Interviewer: The target is a DUF771 domain-containing protein from Carnobacteriaceae, with this sequence: MTEWVNMKWLMEQTGIKSHAAIKKRILEPHKDELCKFVRYPKKQGEPWQFSRVHMTDWLRNNVV

The starting antibody Fv is: VH: QVQLKESGPGLVAPSQSLSITCTVSGFSLTSNDVHWVRQPPGKGLEWLGIILYDGEKEYDSALMSRLSISKDNSKSQVFLKMNSLQSTDTAMYYCASDSYKTELGLDYWGQGTLVTVSA VL: DVLMTQTPLSLPVSLGDQASISCRSSQIPQNPYVPMIVEWYLQKPGQSPKLLIYKTSNRESGVPDRFSGSGSGTDFTLKISGVEAEDLGVYYCFQTRYKPFTFGGGTQLEIK

This is the structural model for those sequences.
């Protein structure tokens, strides 16, 4: 069962407390790879969702 | 050609509000971020805030109670508003673009507009 | 807030000298996969700032290779090999890892 987590979790994992910094350094530059296990919002109000296991593994293998 | 140009009031009285417009060309505000940066005469650069491609905003924590950033994507305009001006707000005000997808940083800057808060 | 401390505040050089400018972050990153990174900007007299270095060590397009950036942890350096007259101005480091984003206080490169 895939556990999905939110932007607050990602901020805690990275220590980055800025949406701009996370988007600029992590989410948008690596979108082609991350979209396989990250749900990018397509419309207003849609939440960010991250596969906890895959996102944790990705962060461990990528110095951002 | 990417260009940014600030347009502001020049001289403003203390306690009043500042409004500056950044007009951009050569890129879309729906795919780029814009920062506001100021520089008091003879002093260093001070980051004020950012408005992201998706409209999300972040501000300097010391200024956030009196600072507002907004934009009109269809007019290619970004707006800075600052309330309760004091003489220490006298500065050159810049807007600068951030190409978030390439991680380059502030690769294009406007010429700046001087705002003087008269005592 | 993350304080970016630049030294020296003023750096007088002769043309052709090597110059070195330091930038130190007040916070050490706690996640080893998310290190501090900086950008370097040059502001020539009467001009807007111009991006020189991004992601600590990458030169922006059109920046001469006499400029080099390096650093890790909390300590970052901009080096200029063979300073030219066009290099004179104020250098700023900038971090966009932690909100609010912060510039260093600036280092004025000038001819002695």

Designer: The structures here are modeled, so every effect on binding is a prediction rather than a measurement.

Interviewer: Numbering each chain sequentially, what happens with heavy-chain Y53N plus light-chain I37V?

Designer: That mutant scores far below the starting design, which remains our template. Heavy-chain Y53 lies against target E28 and hydrogen-bonds to it, while light-chain I37 rests on target R25. Smaller side chains may loosen both contacts, but the mutant has no reliable pose, and I can't separate the two changes.

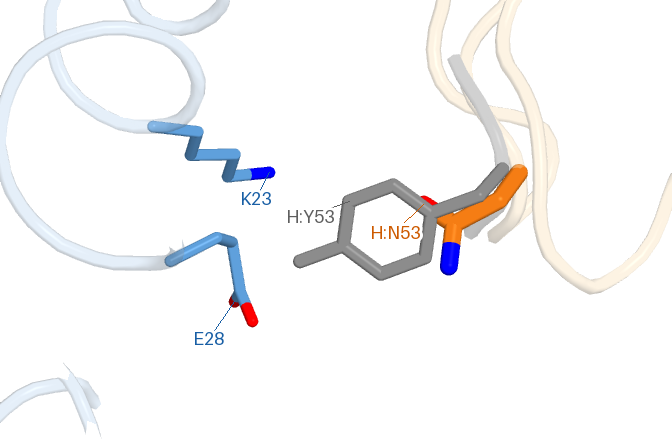
Heavy-chain Y53N is overlaid on the template's pose near target K23 and E28, with the old side chain gray, the new one orange and target residues blue. Only one of the repeated predictions is pictured each time, with dashes for its possible hydrogen bonds; the description keeps to bonds found in a majority of the models.

Interviewer: What about heavy-chain E103A?

Designer: Predicted binding is much weaker. In the template, this CDR-H3 glutamate touches target P29. Alanine removes both reach and charge, but its placement is uncertain, and that contact alone doesn't explain so large a drop.

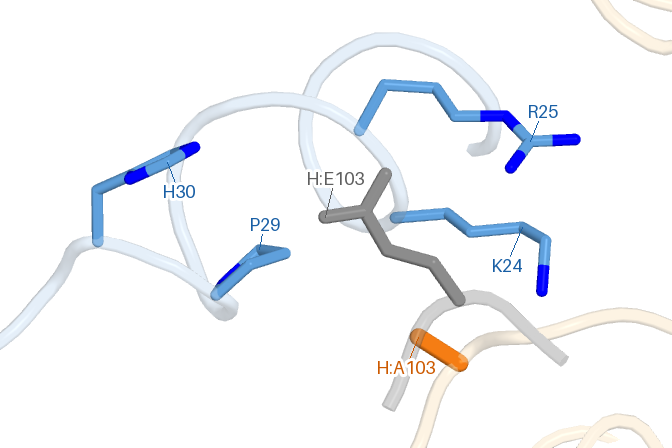
Heavy-chain E103A is overlaid on the template's pose beside target K24, R25, P29 and H30.

Interviewer: And heavy-chain D98N together with light-chain K99Y?

Designer: The pair comes out far behind in the prediction. Heavy-chain D98 forms a salt bridge with target K24, which neutral asparagine cannot keep. Light-chain K99 only grazes target K17 and S18. The lost charge pairing is a plausible cause, though without a dependable pose I can't exclude trouble from the bulky tyrosine.

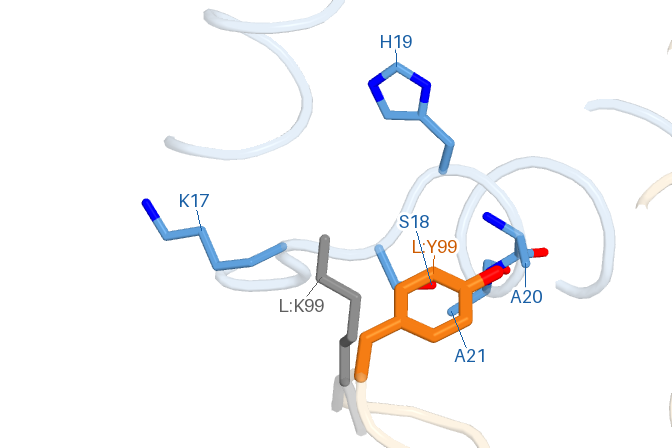
Light-chain K99Y is placed on the template's pose alongside target K17 through A21.

Interviewer: How does heavy-chain E58S fare?

Designer: It is far inferior by the score. This CDR-H2 glutamate hydrogen-bonds to target S18 and the backbone of target H19 and A20, where a helix begins. Exposed backbone NH groups at a helix's start suit a carboxylate well. Serine is neutral and probably too short to take over.

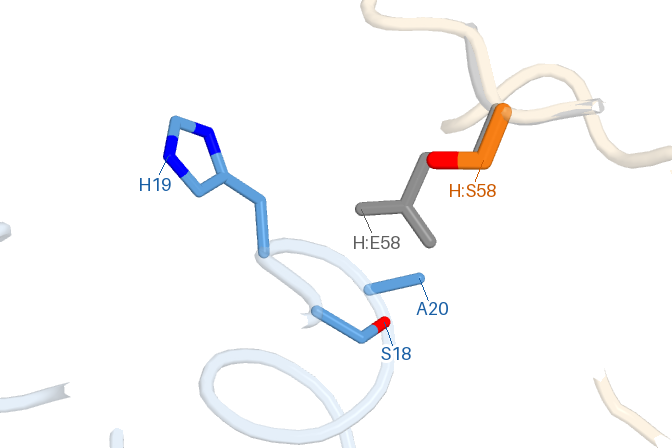
Heavy-chain E58S is overlaid on the template's pose with target S18, H19 and A20.

Interviewer: Suppose heavy-chain L52I is combined with light-chain V34D?

Designer: That is predicted to weaken binding greatly. Heavy-chain L52 sits against target A20 and K23, and light-chain V34 nestles among target T14, I16 and V64. Putting a charge in that largely nonpolar patch could be costly, as could isoleucine's different branching. The mutant's pose is too uncertain to tell.

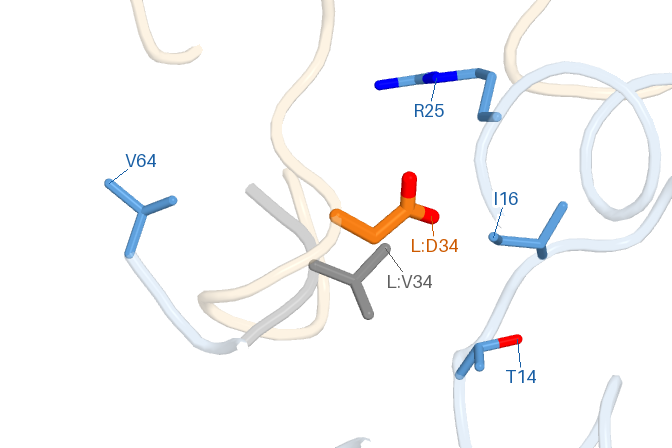
Light-chain V34D is shown with target T14, I16, R25 and V64.

Interviewer: What does heavy-chain G105E do?

Designer: It scores far below the template. The CDR-H3 glycine just brushes target K24. An acid near a lysine can be favorable, but no trustworthy pose emerges here. Perhaps there is no room for a side chain, or the loop needs glycine's backbone freedom.

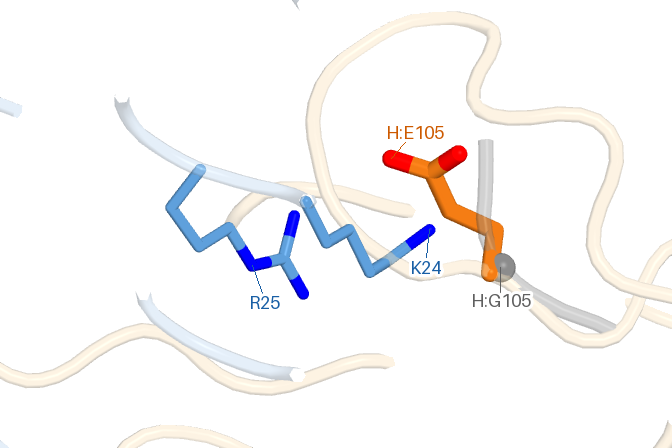
Heavy-chain G105E is placed on the template's pose near target K24 and R25.

Interviewer: What about light-chain V34S on its own?

Designer: Predicted binding is much weaker. Serine is small and polar, so it presumably cannot replace valine's hydrophobic contact with target T14, I16 and V64. The position is sensitive even without an added charge.

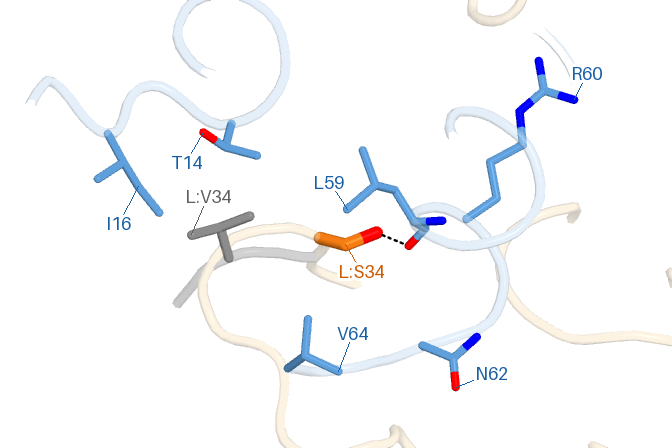
Light-chain V34S appears with target T14, I16, L59, R60, N62 and V64.

Interviewer: And light-chain V34A?

Designer: It also comes out far behind in the prediction. Alanine is nonpolar but lacks valine's branches. I infer that this patch of the target needs enough bulk to fill it, though neither single mutant can be placed reliably.

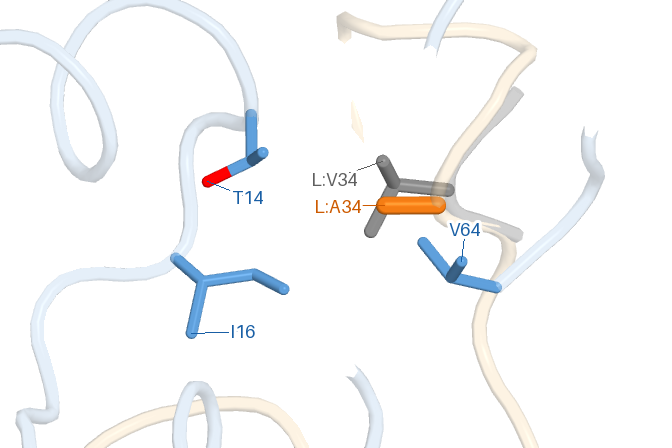
Light-chain V34A is shown beside target T14, I16 and V64.

Interviewer: How do heavy-chain Y100D and light-chain Y33L do together?

Designer: By the score, they are far inferior. Heavy-chain Y100 lies against target E28, so aspartate could bring like charges together. Light-chain Y33 leans on target R60 and shares a backbone hydrogen bond with target V64. Leucine could in principle keep that bond, but the new contacts are unclear, and either change may be responsible.

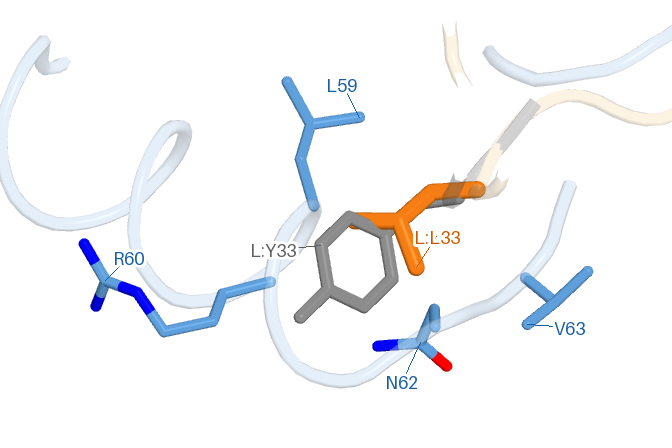
Light-chain Y33L appears with target L59, R60, N62 and V63.

Interviewer: What comes of heavy-chain E56H?

Designer: The change is predicted to weaken binding sharply. This CDR-H2 glutamate hydrogen-bonds to target H19 and forms a salt bridge with target K23. Histidine can hydrogen-bond but offers the lysine no negative charge, which is probably the important loss.

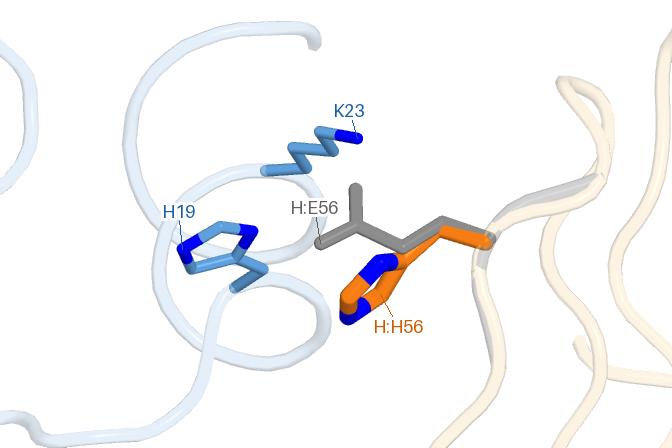
Heavy-chain E56H is overlaid on the template's pose with target H19 and K23.

Interviewer: And heavy-chain Y100F alone?

Designer: It scores far below the template. Phenylalanine keeps the ring and loses only the hydroxyl. That suggests the hydroxyl matters, although tyrosine's modeled packing against target E28 doesn't show why.

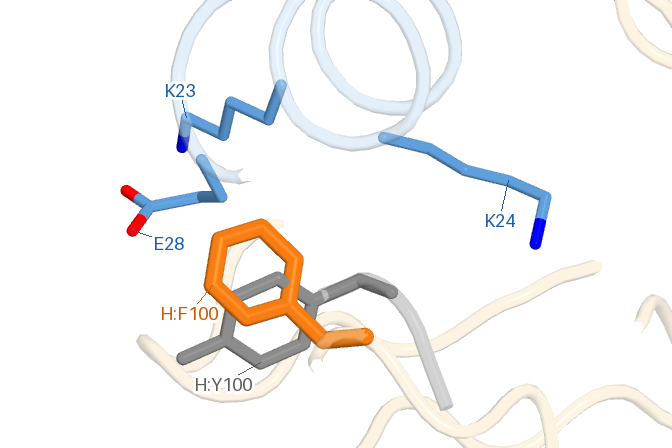
Heavy-chain Y100F is placed on the template's pose beside target K23, K24 and E28.

Interviewer: How about light-chain I37Q?

Designer: Predicted binding is far weaker. The CDR-L1 isoleucine rests against target R25, and arginine has a hydrocarbon stem that can suit a nonpolar neighbor. Polar, flexible glutamine may fit less well. The earlier valine mutant is consistent with a need for isoleucine's shape, but it carries a second change.

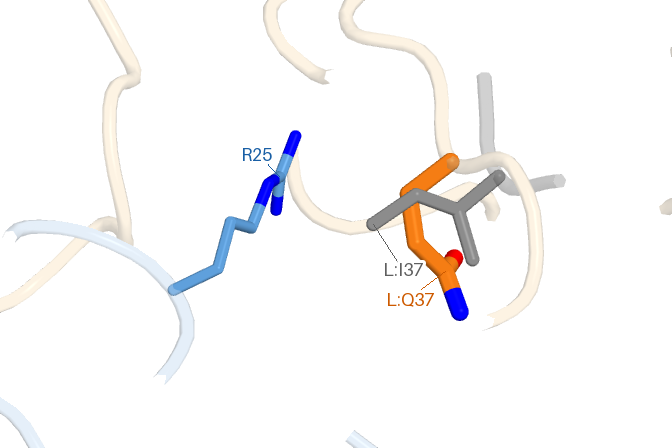
Light-chain I37Q is shown with target R25.

Interviewer: What happens with light-chain Y98V?

Designer: It falls far behind in the prediction, so the template is still the starting design. This tyrosine only skims target G15, which hardly explains the result. Possibly an aromatic ring supports the shape of CDR-L3 in a way valine cannot.

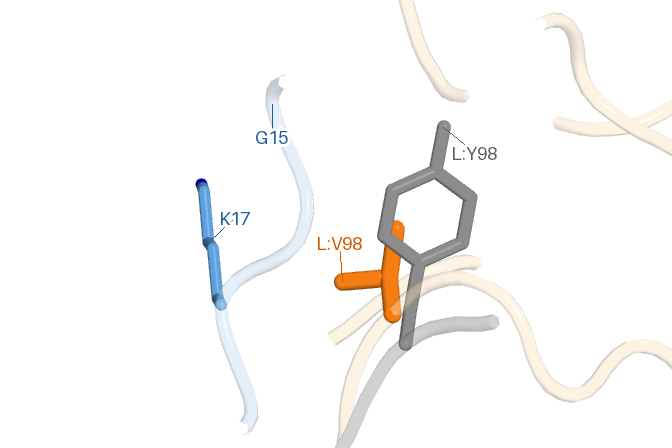
Light-chain Y98V appears beside target G15 and K17.

Interviewer: And light-chain R97M with light-chain Y98F?

Designer: Predicted binding is much stronger, and this mutant becomes the template. Light-chain R97 touches target I16 and hydrogen-bonds to the backbone of target V64, but holds its positive charge close to target R25. Neutral methionine lies against both I16 and R25, and its backbone hydrogen-bonds to that of target K17. The new phenylalanine contacts K17 too.

Nearby, light-chain K99 gains a backbone hydrogen bond with target K17, and light-chain P29 and N31 meet target G15 and T14, respectively. Light-chain E39 loses its salt bridge to target R25, and light-chain F101 leaves target A20. Relief of repulsion may let the loop settle, but neither change can be credited alone.

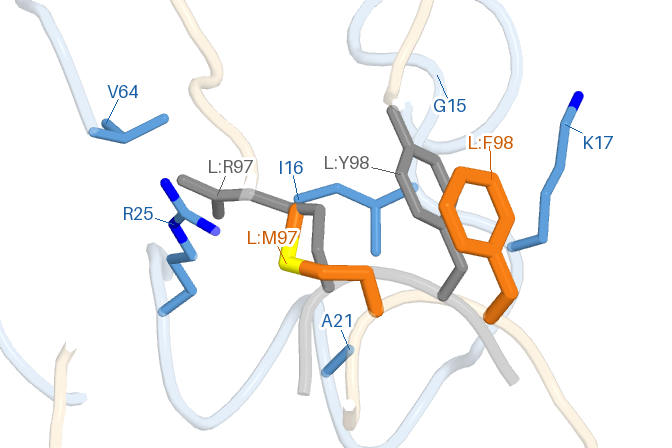
Light-chain R97M and Y98F are shown with target G15, I16, K17, A21, R25 and V64.

Interviewer: On that template, what does heavy-chain E56D do?

Designer: It scores above the template and is carried forward. Aspartate keeps the hydrogen bond to target H19 and the salt bridge with target K23, while heavy-chain E58 gains a hydrogen bond to target H19. Taken with the histidine result, this suggests that the charge matters and that a shorter acid accommodates its neighbors better.

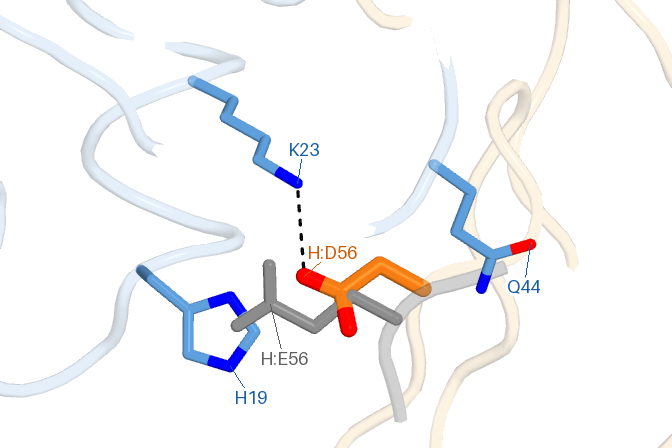
Heavy-chain E56D appears with target H19, K23 and Q44.

Interviewer: What about light-chain Y33N?

Designer: It comes out ahead in the prediction and becomes the template. In place of tyrosine's packing against target R60, asparagine hydrogen-bonds to the backbone of target L59 and R60 and touches target N62 and V63. The backbone bond to target V64 stays, although light-chain T96 loses its hydrogen bond to target R25. A small amide seems to suit the carbonyls exposed near a helix's end. Leucine's side chain cannot make such bonds, but that change never appears alone.

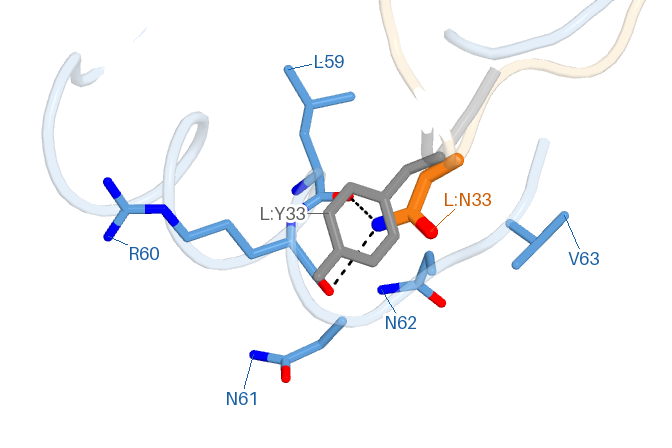
Light-chain Y33N is shown alongside target L59 through V63.

Interviewer: Which design is best overall?

Designer: The one carrying heavy-chain E56D and light-chain Y33N, R97M and Y98F. It scores far above the start, and its interface is predicted with confidence. Its sequence is: VH: QVQLKESGPGLVAPSQSLSITCTVSGFSLTSNDVHWVRQPPGKGLEWLGIILYDGDKEYDSALMSRLSISKDNSKSQVFLKMNSLQSTDTAMYYCASDSYKTELGLDYWGQGTLVTVSA VL: DVLMTQTPLSLPVSLGDQASISCRSSQIPQNPNVPMIVEWYLQKPGQSPKLLIYKTSNRESGVPDRFSGSGSGTDFTLKISGVEAEDLGVYYCFQTMFKPFTFGGGTQLEIK

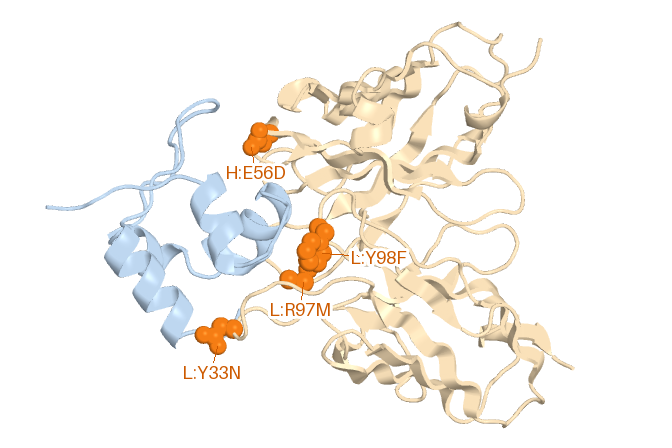
The whole final complex shows the target in pale blue and the binder in pale orange, with side chains that differ from the start as orange spheres.

Interviewer: So what does this target want from a binder?

Designer: From the heavy chain, the predictions favor acids: D54 and D56 for target K23, D98 for target K24, and E58 for target S18 through A20. Heavy-chain I50 and L52 cover target A20, while heavy-chain Y53 and Y100 meet target E28.

From the light chain, they favor nonpolar contact and bonds to the target's backbone. That means V34 against target T14, I16 and V64, I37 against target R25, the M97 and F98 pair along target I16 and K17, and an amide at position 33 for the backbone of target L59 and R60.

They disfavor removing the heavy-chain acids, including E103, replacing heavy-chain G105 with glutamate, or dropping the hydroxyl of heavy-chain Y100. On the light chain, they argue against small or polar residues at 34, glutamine at 37, losing the ring at 98 and, more tentatively, a positive charge beside target R25.